# Reshaping a nanobody against a Streptomyces RelE/ParE toxin

The target is a Streptomyces toxin of the RelE/ParE family, part of a type II toxin-antitoxin system.

Target sequence: MSELYQVELEPEVTQWLDGLSDKHFGKVDDASGLLAELGPAMPMPLARPLRDGVWELRLVLGDIDARITYWIAPDRRIVFLTWFRKTQQHEEKQIARAVLARKQCEAEHGPADADFHRSASNGGMP

Starting nanobody: QVQLQESGGGLVQPGGSLRLSCAASGTDFILKSAGWYRQAPGKERELVASILSDDITAYAESVEGRFTISRDNVKNTLYLQMNSLKPEDTAMYYCRDRRSNSWGQGTQVTVSS

The two are predicted to dock like this:
């Protein structure tokens, strides 16, 4: 298999994931794993380009229409920048925030925070 | 332990069809995030089709419109319907349960006239 993209998390996304139920985390983990395999080939409706090199990963977590923004950095890295709940057609503030986060991440050199490491190891739960 | 067994491969002429099956046994929650992969001789294994726990599907561009992934949660079985087969589809096809990172032994698909 081709080398996977490495998924890295900015602190906002890490903290959000820490608060998810095991079920909802499993959904994010599934989508993230597929994204790591496909990179820029991740299809609609799962991924959508926004602007300035920023993409959104689209998830439904119960009643929450969730978005994780990301960019594909050099050396097969995917950096999860921000998250938000989609509540309206115009999410320009969220897009602008993600673009700023990308620029700050790119300028800081080196990887974002920790690898995606909370697994669905309890996948065989009750 | 998750155990996966593929079946349904074989020799088929171009334009033909095959249906692959992957029977899963083991712990609960198998095949919730799963996929079919293939590997041709001398090439790296590649994703063919994937299905997520909410039934969203994704396909490699080379097979979109020709292949269909599906899942039967009662039988714990993953399927790949392959239509309009081409010689370049010749490969060993593998089933994977992503959550357990378990792979089957593979089933050979050969498309030649």
């Amino acid at each position: 298999m081709s080398e996977l993209y490495q998924v890295e998390l900015e602190p906002e996304v890490t903290q959000w994931l820490d608060g998810l139920s095991d079920k909802h985390f499993g959904k994010v983990d599934d989508a993230s794993g597929l994204l790591a395999e496909l990179g820029p080939a991740m299809p609609m409706p799962l991924a959508r380009p926004l602007r300035d090199g920023v993409w959104e990963l689209r998830l439904v977590l119960g009643d929450i229409d969730a978005r994780i923004t990301y960019w594909i950095a050099p050396d097969r890295r995917i950096v999860f920048l921000t998250w938000f709940r989609k509540t309206q057609q115009h999410e320009e503030k969220q897009i602008a925030r993600a673009v700023l986060a990308r620029k700050q991440c790119e300028a800081e050199h080196g990887p974002a925070d920790a690898d995606f490491h909370r697994s669905a190891s309890n996948g065989g739960m009750p | 332990q998750v155990q996966l067994q593929e079946s349904g491969g074989g020799l088929v002429q171009p334009g033909g069809s095959l249906r692959l099956s992957c029977a899963a046994s083991g712990t609960d929650f198998i095949l919730k995030s799963a996929g079919w992969y293939r590997q041709a001789p001398g090439k790296e294994r590649e994703l063919v089709a994937s299905i997520l726990s909410d039934d969203i599907t994704a396909y490699a561009e080379s097979v979109e419109g020709r292949f269909t992934i599906s899942r039967d949660n009662v039988k714990n079985t993953l399927y790949l319907q392959m239509n309009s087969l081409k010689p370049e589809d010749t490969a060993m096809y593998y089933c994977r349960d992503r959550r357990s990172n378990s792979w089957g032994q593979g089933t050979q698909v050969t498309v030649s006239s």

The target's site is a helical stretch from Gly26 to Leu38, where charged Lys27, Asp30 and Glu37 lie among nonpolar Ala31, Leu34 and Leu38, together with a loop from Pro43 to Leu46. All structures and outcomes here are computational predictions, and none is measured.

Every substitution is in the binder, which is numbered sequentially rather than by an antibody scheme. Each mutant is compared with the parent sequence, the best design up to that point.

## p.Ser33Lys

Ser33, in CDR1, rests against the target's Asp30. For p.Ser33Lys, predicted binding is much lower. The mutant cannot be placed reliably on the target. Although lysine complements aspartate in charge, it may be too long for this spot.

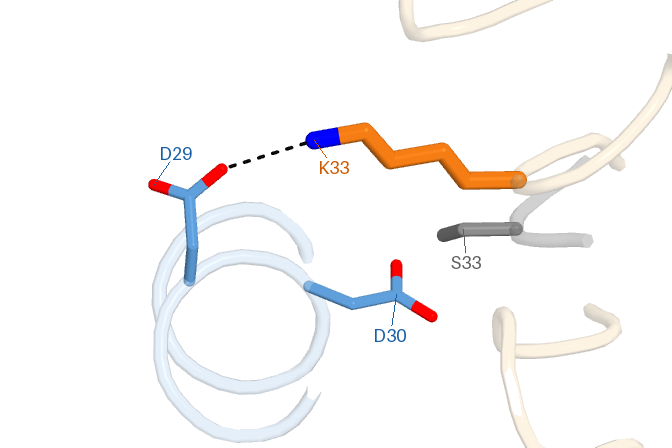
The p.Ser33Lys substitution near target Asp29 and Asp30, with the old side chain gray, the new one orange and target residues blue. These views use one predicted model apiece and draw its polar contacts as dashes; the text counts only contacts that most of the models share.

## p.Leu52Lys + p.Ser53Lys

In CDR2, Leu52 nestles against target Asp30, Ala31, Leu34 and Leu46, while Ser53 grazes Lys27 and Asp30. With these substitutions, the binder is predicted to bind far less readily. No dependable pose emerges. Burying charge in a largely nonpolar patch is probably costly, though either lysine could be responsible.

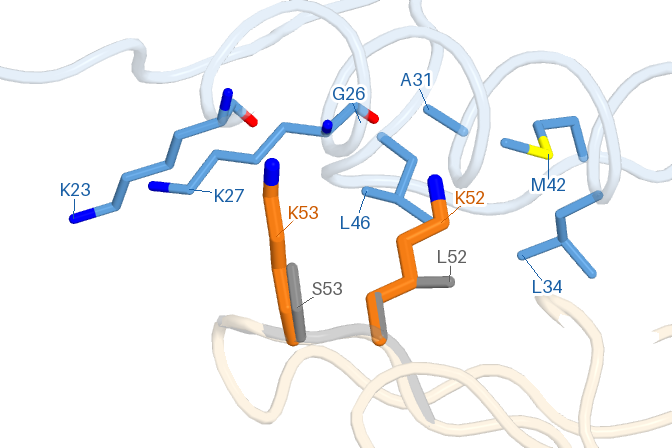
The p.Leu52Lys + p.Ser53Lys mutant laid onto the parent's pose, near target Lys27, Ala31, Leu34 and Leu46.

## p.Asp28Leu + p.Leu52Thr

Asp28, in CDR1, has no lasting target contact, whereas Leu52 bridges the target's helix and loop. The predicted consequence of this pair is that binding worsens greatly. The complex is again uncertain. Short, polar threonine may underfill leucine's place, but its effect is not isolated.

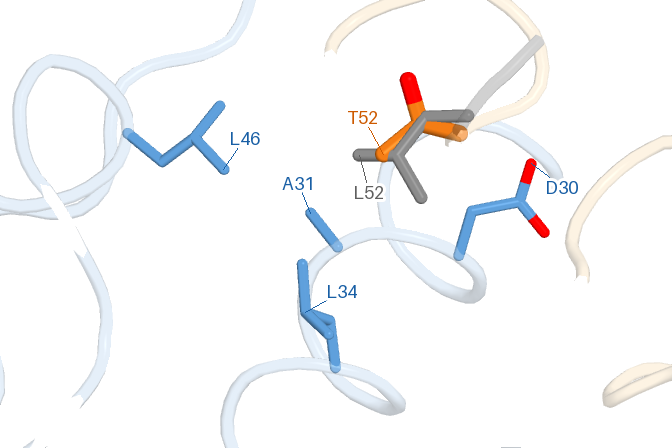
The p.Leu52Thr substitution beside target Asp30, Ala31, Leu34 and Leu46.

## p.Ser53Ile

Ser53 only brushes target Lys27 and Asp30. Consider p.Ser53Ile, which improves predicted binding. Ile53 lies against both residues, and its backbone hydrogen-bonds to Asp30. The binder's Ser33 now hydrogen-bonds to Asp30 too, while its Arg98 and Arg99 lose their salt bridges to target Glu37 and Asp30, respectively.

Charged side chains have nonpolar stems, and covering these with isoleucine plausibly outweighs the lost bridges. This mutant becomes the parent sequence.

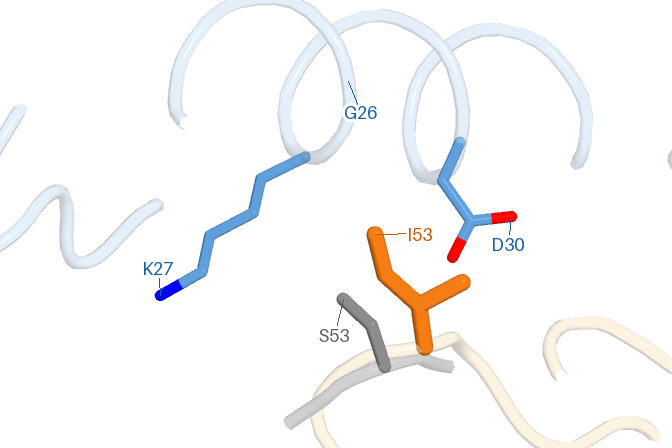
The p.Ser53Ile substitution beside target Gly26, Lys27 and Asp30.

## p.Lys32Tyr + p.Ile53Ser

Lys32, in CDR1, makes no persistent contact, and Ile53 covers target Lys27 and Asp30. Assuming the binder acquires both substitutions, the complex is expected to be less stable. Tyr32 meets the target's Asp30 and hydrogen-bonds to its Gly26 backbone, and Ser53 hydrogen-bonds to Asp30. These polar links apparently fail to replace isoleucine's packing.

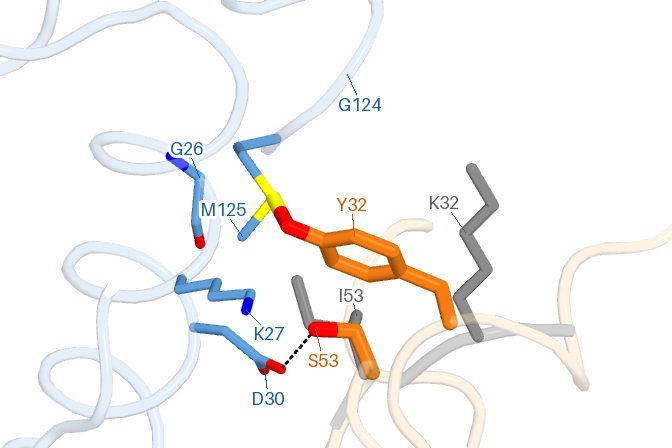
The p.Lys32Tyr + p.Ile53Ser substitutions near target Gly26, Lys27 and Asp30.

## p.Ser33Tyr + p.Ile56Val

Ser33 hydrogen-bonds to target Asp30, and Ile56, in CDR2, leans on target Leu46. For this pair, modelled binding is much lower. Tyr33 touches Asp30 without the hydrogen bond, and Val56 hardly reaches Leu46. As with lysine, a large side chain may fit poorly at position 33.

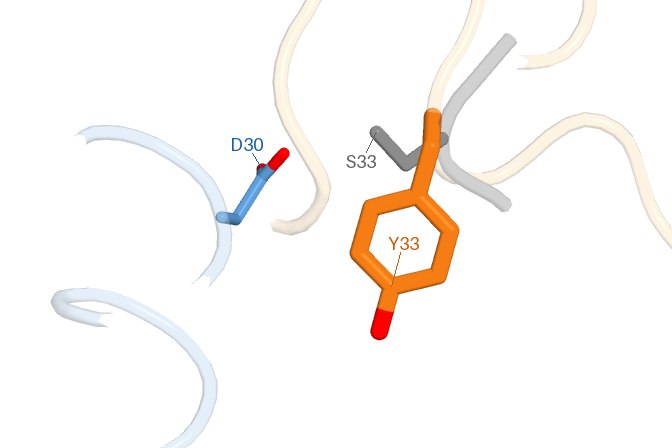
The p.Ser33Tyr substitution beside target Asp30.

## p.Leu52Phe + p.Ile56Ala

Leu52 now contacts target Asp30, Ala31 and Leu46, the last shared with Ile56. Carrying this pair, the binder is predicted to bind far less readily. Phe52 also reaches target Leu34, and binder Asp54 gains a salt bridge to target Lys27. However, Ala56 loses Leu46, and binder Ala58 loses target Pro43 as binder Leu47 picks it up. A rigid ring beside a shortened side chain may unsettle the fit against the loop.

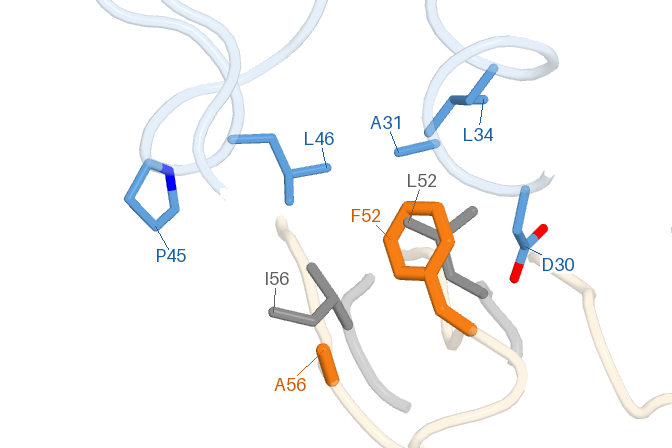
The p.Leu52Phe + p.Ile56Ala substitutions near target Asp30, Ala31, Leu34, Pro45 and Leu46.

## p.Arg96Thr

Arg96, in CDR3, forms a salt bridge with target Glu37. When it becomes threonine, predicted binding worsens. Thr96 makes no lasting contact. Since binder Arg98 has already given up its own bridge, Glu37 is probably left without a positive partner.

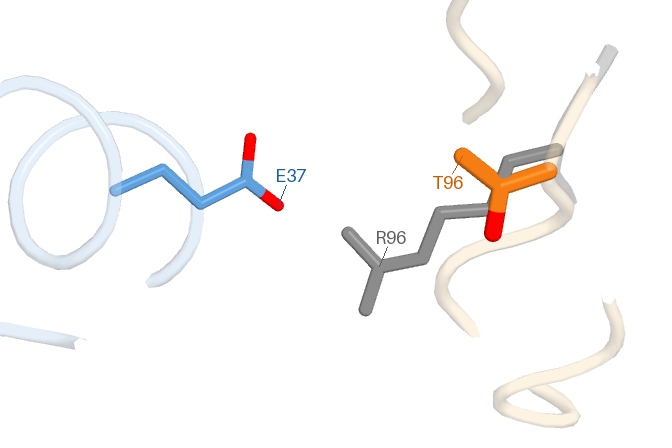
The p.Arg96Thr substitution near target Glu37.

## p.Leu52Trp

Leu52 sits among target Ala31, Leu46 and Asp30. Consider p.Leu52Trp, which greatly worsens predicted binding. The mutant finds no trustworthy placement. This lone substitution suggests that being hydrophobic is not enough here, as tryptophan is probably too bulky.

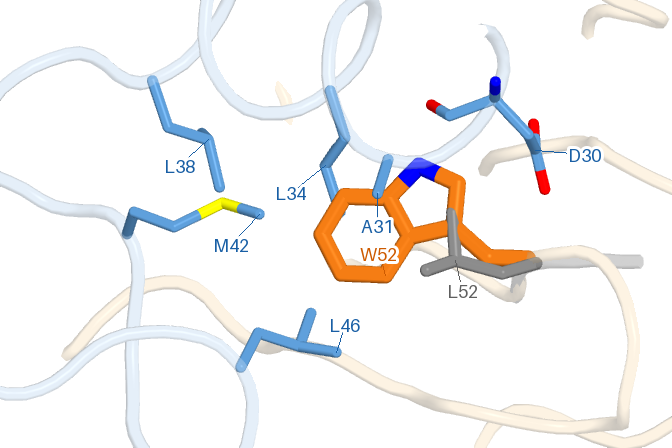
The p.Leu52Trp mutant laid onto the parent's pose, near target Asp30, Ala31, Leu34 and Leu46.

## p.Arg98His

Arg98, in CDR3, only skims target Asp30, Leu34 and Glu37. Assuming the binder acquires p.Arg98His, the complex is expected to be far less stable. No convincing pose results, which such light contacts do not explain. A long, positive side chain between two acidic residues may matter even without a steady salt bridge.

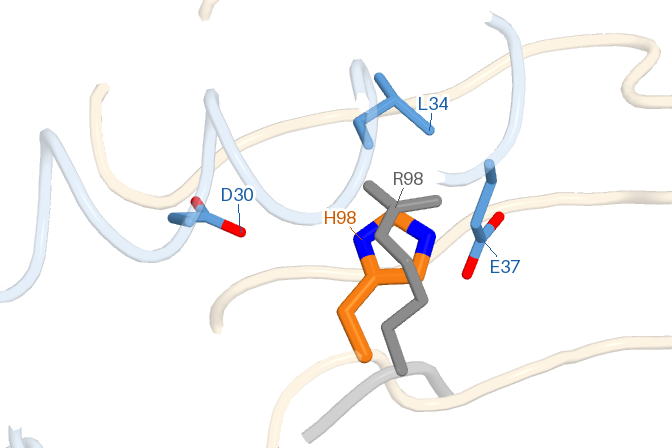
The p.Arg98His substitution near target Asp30, Leu34 and Glu37.

## p.Leu52His + p.Ile53His

Together, Leu52 and Ile53 cover target Lys27, Asp30, Ala31 and Leu46. For the double histidine mutant, predicted binding is much lower. Its position on the target is unresolved. Flat, polar rings probably make poor substitutes for this aliphatic pair.

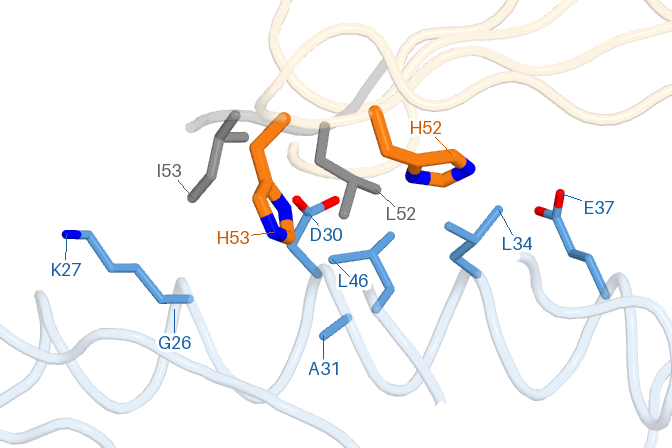
The p.Leu52His + p.Ile53His substitutions near target Lys27, Asp30, Ala31, Leu34 and Leu46.

## p.Ile56Val + p.Arg96Lys

Ile56 touches target Leu46, and Arg96 pairs with target Glu37. With these substitutions, the binder is predicted to bind more readily. Val56 and Lys96 keep the same interactions, so the contacts do not explain the gain, and neither can take the credit. Valine's tolerance here points toward Tyr33 as the trouble in the earlier pairing. This mutant becomes the parent sequence.

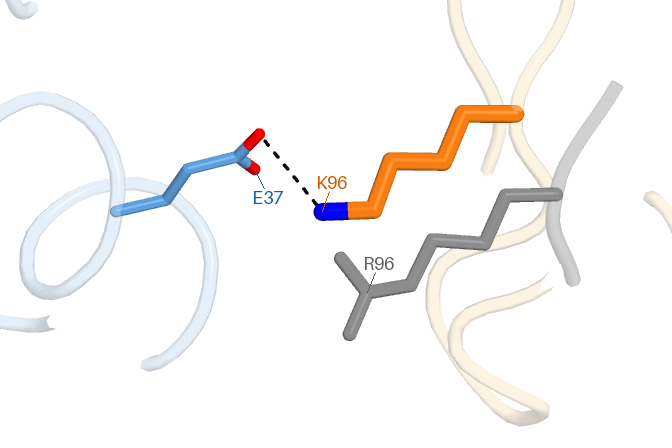
The p.Arg96Lys substitution beside target Glu37.

## p.Ile53His + p.Val56Leu

Ile53 lies against target Lys27 and Asp30, and Val56 against target Leu46. The computed consequence of this pair is that binding worsens sharply. His53 keeps isoleucine's contacts and adds a hydrogen bond to Asp30, and binder Asp54 bridges to Lys27, but Leu56 scarcely meets Leu46. The longer contact list may conceal a poorer fit at either position.

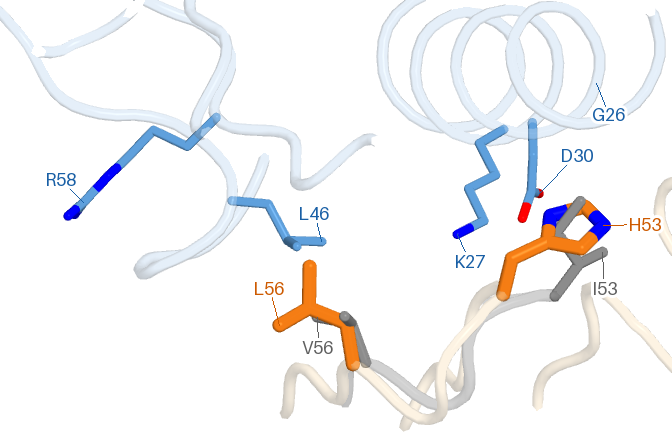
The p.Ile53His + p.Val56Leu substitutions near target Lys27, Asp30 and Leu46.

## p.Ser50Val + p.Lys96His

Ser50, in CDR2, has only marginal contact with target Leu34, and Lys96 bridges to target Glu37. Consider this pair, which improves predicted binding. Val50 settles against Leu34. His96 only grazes Glu37, and the binder's framework Tyr37 lets go of it, but binder Arg98 takes over the salt bridge.

Valine plausibly suits leucine better than a hydroxyl does, and Glu37 keeps a positive partner, as it apparently does not with Thr96. The two contributions are not separated. This mutant becomes the parent sequence.

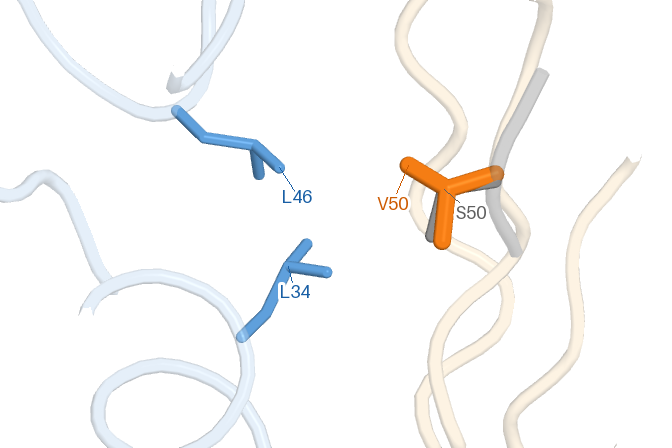
The p.Ser50Val substitution near target Leu34 and Leu46.

## p.Ile53Tyr + p.Arg98Tyr

Ile53 holds target Asp30. Arg98 now bridges to target Asp30 and Glu37, hydrogen-bonds to the Asp30 backbone and lies along Leu34. Assuming the binder acquires both tyrosines, the complex is expected to be far less stable. Tyr53 shifts its packing to target Lys27. Tyr98 hydrogen-bonds to Asp30 and touches target Gly33 but cannot form salt bridges, a likely part of the loss.

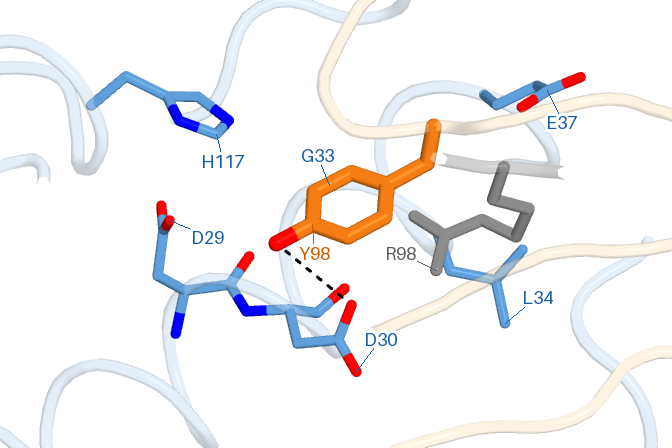
The p.Arg98Tyr substitution near target Asp30, Gly33, Leu34 and Glu37.

## p.Ile53Ser + p.Ala58Val

Ile53 rests on target Asp30, and Ala58, in CDR2, on target Pro43 and Leu46. For this pair, predicted binding is much lower. Ser53 trades packing for a hydrogen bond, and Val58 additionally reaches target Leu34. Meanwhile, binder Leu47 and Leu52 lose Pro43 and Leu46, respectively. Valine may push its neighbors off the loop, compounding the loss of isoleucine.

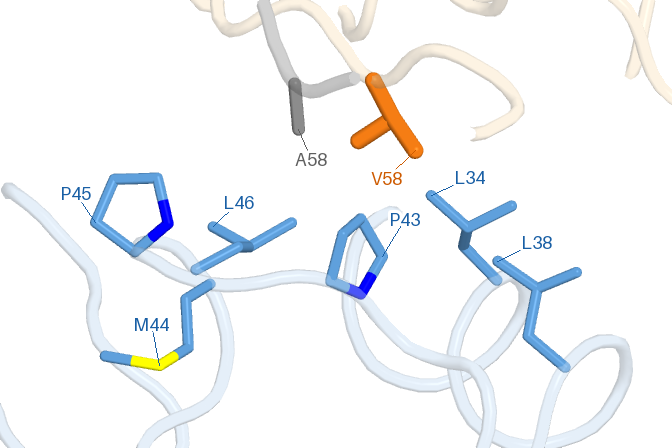
The p.Ala58Val substitution near target Leu34, Leu38, Pro43 and Leu46.

## p.Val50Ser + p.Ile53Ser

Val50 contacts target Leu34, and Ile53 contacts target Asp30. With both returned to serine, the binder is predicted to bind far less readily. Ser50 hardly reaches Leu34, and Ser53 offers only a hydrogen bond to Asp30. Binder Ser33 and Arg98 lose their polar links to Asp30, although binder Arg99 gains one. The nonpolar side chains may therefore also steady the surrounding polar network.

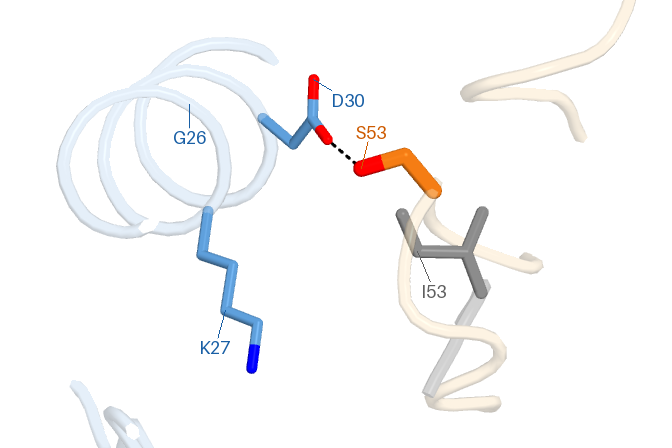
The p.Ile53Ser substitution near target Gly26, Lys27 and Asp30.

## p.Tyr59Glu + p.Arg98Lys

Tyr59, in CDR2, brushes target Pro43 and Met44, while Arg98 spans target Asp30 and Glu37. The modelled consequence of this pair is that binding worsens. Glu59 stays peripheral. Lys98 keeps the Asp30 salt bridge and touches target Gly33, but loses Glu37, Leu34 and the backbone hydrogen bond. Lysine's single amino group probably cannot match arginine's broad guanidinium, though Glu59 may contribute.

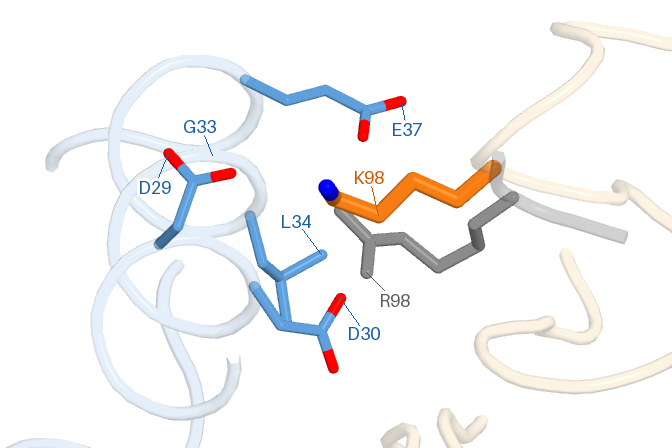
The p.Arg98Lys substitution near target Asp30, Gly33, Leu34 and Glu37.

## The resulting binder

The best design carries p.Ser50Val + p.Ser53Ile + p.Ile56Val + p.Arg96His relative to the start. It is predicted to bind far better than the starting nanobody, with a confidently modelled interface.

Final sequence: QVQLQESGGGLVQPGGSLRLSCAASGTDFILKSAGWYRQAPGKERELVAVILIDDVTAYAESVEGRFTISRDNVKNTLYLQMNSLKPEDTAMYYCHDRRSNSWGQGTQVTVSS

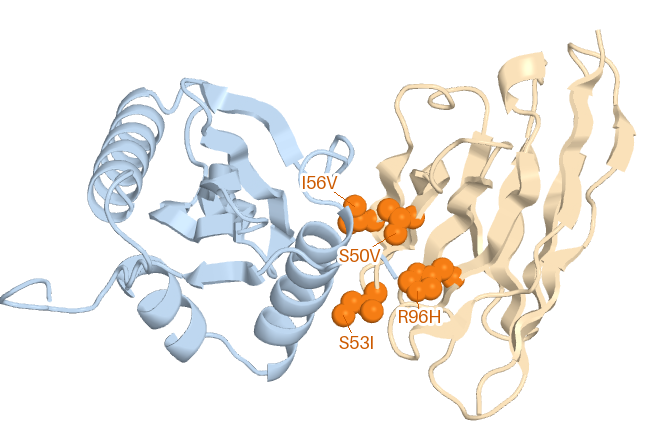
The final complex, with the target pale blue, the binder pale orange and side chains that differ from the start as orange spheres.

## What this target wants from a binder

The predictions favor moderately sized aliphatic side chains across CDR2. Binder Val50 meets target Leu34, Leu52 fits among target Asp30, Ala31 and Leu46, and Ile53 covers Asp30. Binder Leu47 and the small Ala58 cover the target's Pro43, along with Leu38 and Leu46, respectively, while binder Asp54 rests against target Lys27.

For the target's acidic residues, the predictions favor a small hydrogen-bonding serine at binder position 33 and an arginine at 98 that spans Asp30 and Glu37. Position 96 appears able to give up its salt bridge when Arg98 supplies one.

They disfavor large side chains at 33, aromatic or polar replacements at 52, and any tested replacement of Arg98. Mutants that replace Ile53 or enlarge Ala58 also fare poorly, although much of this evidence comes from paired substitutions. Extra contacts seem to offer little when they displace close nonpolar packing or leave the target's acidic residues unpaired.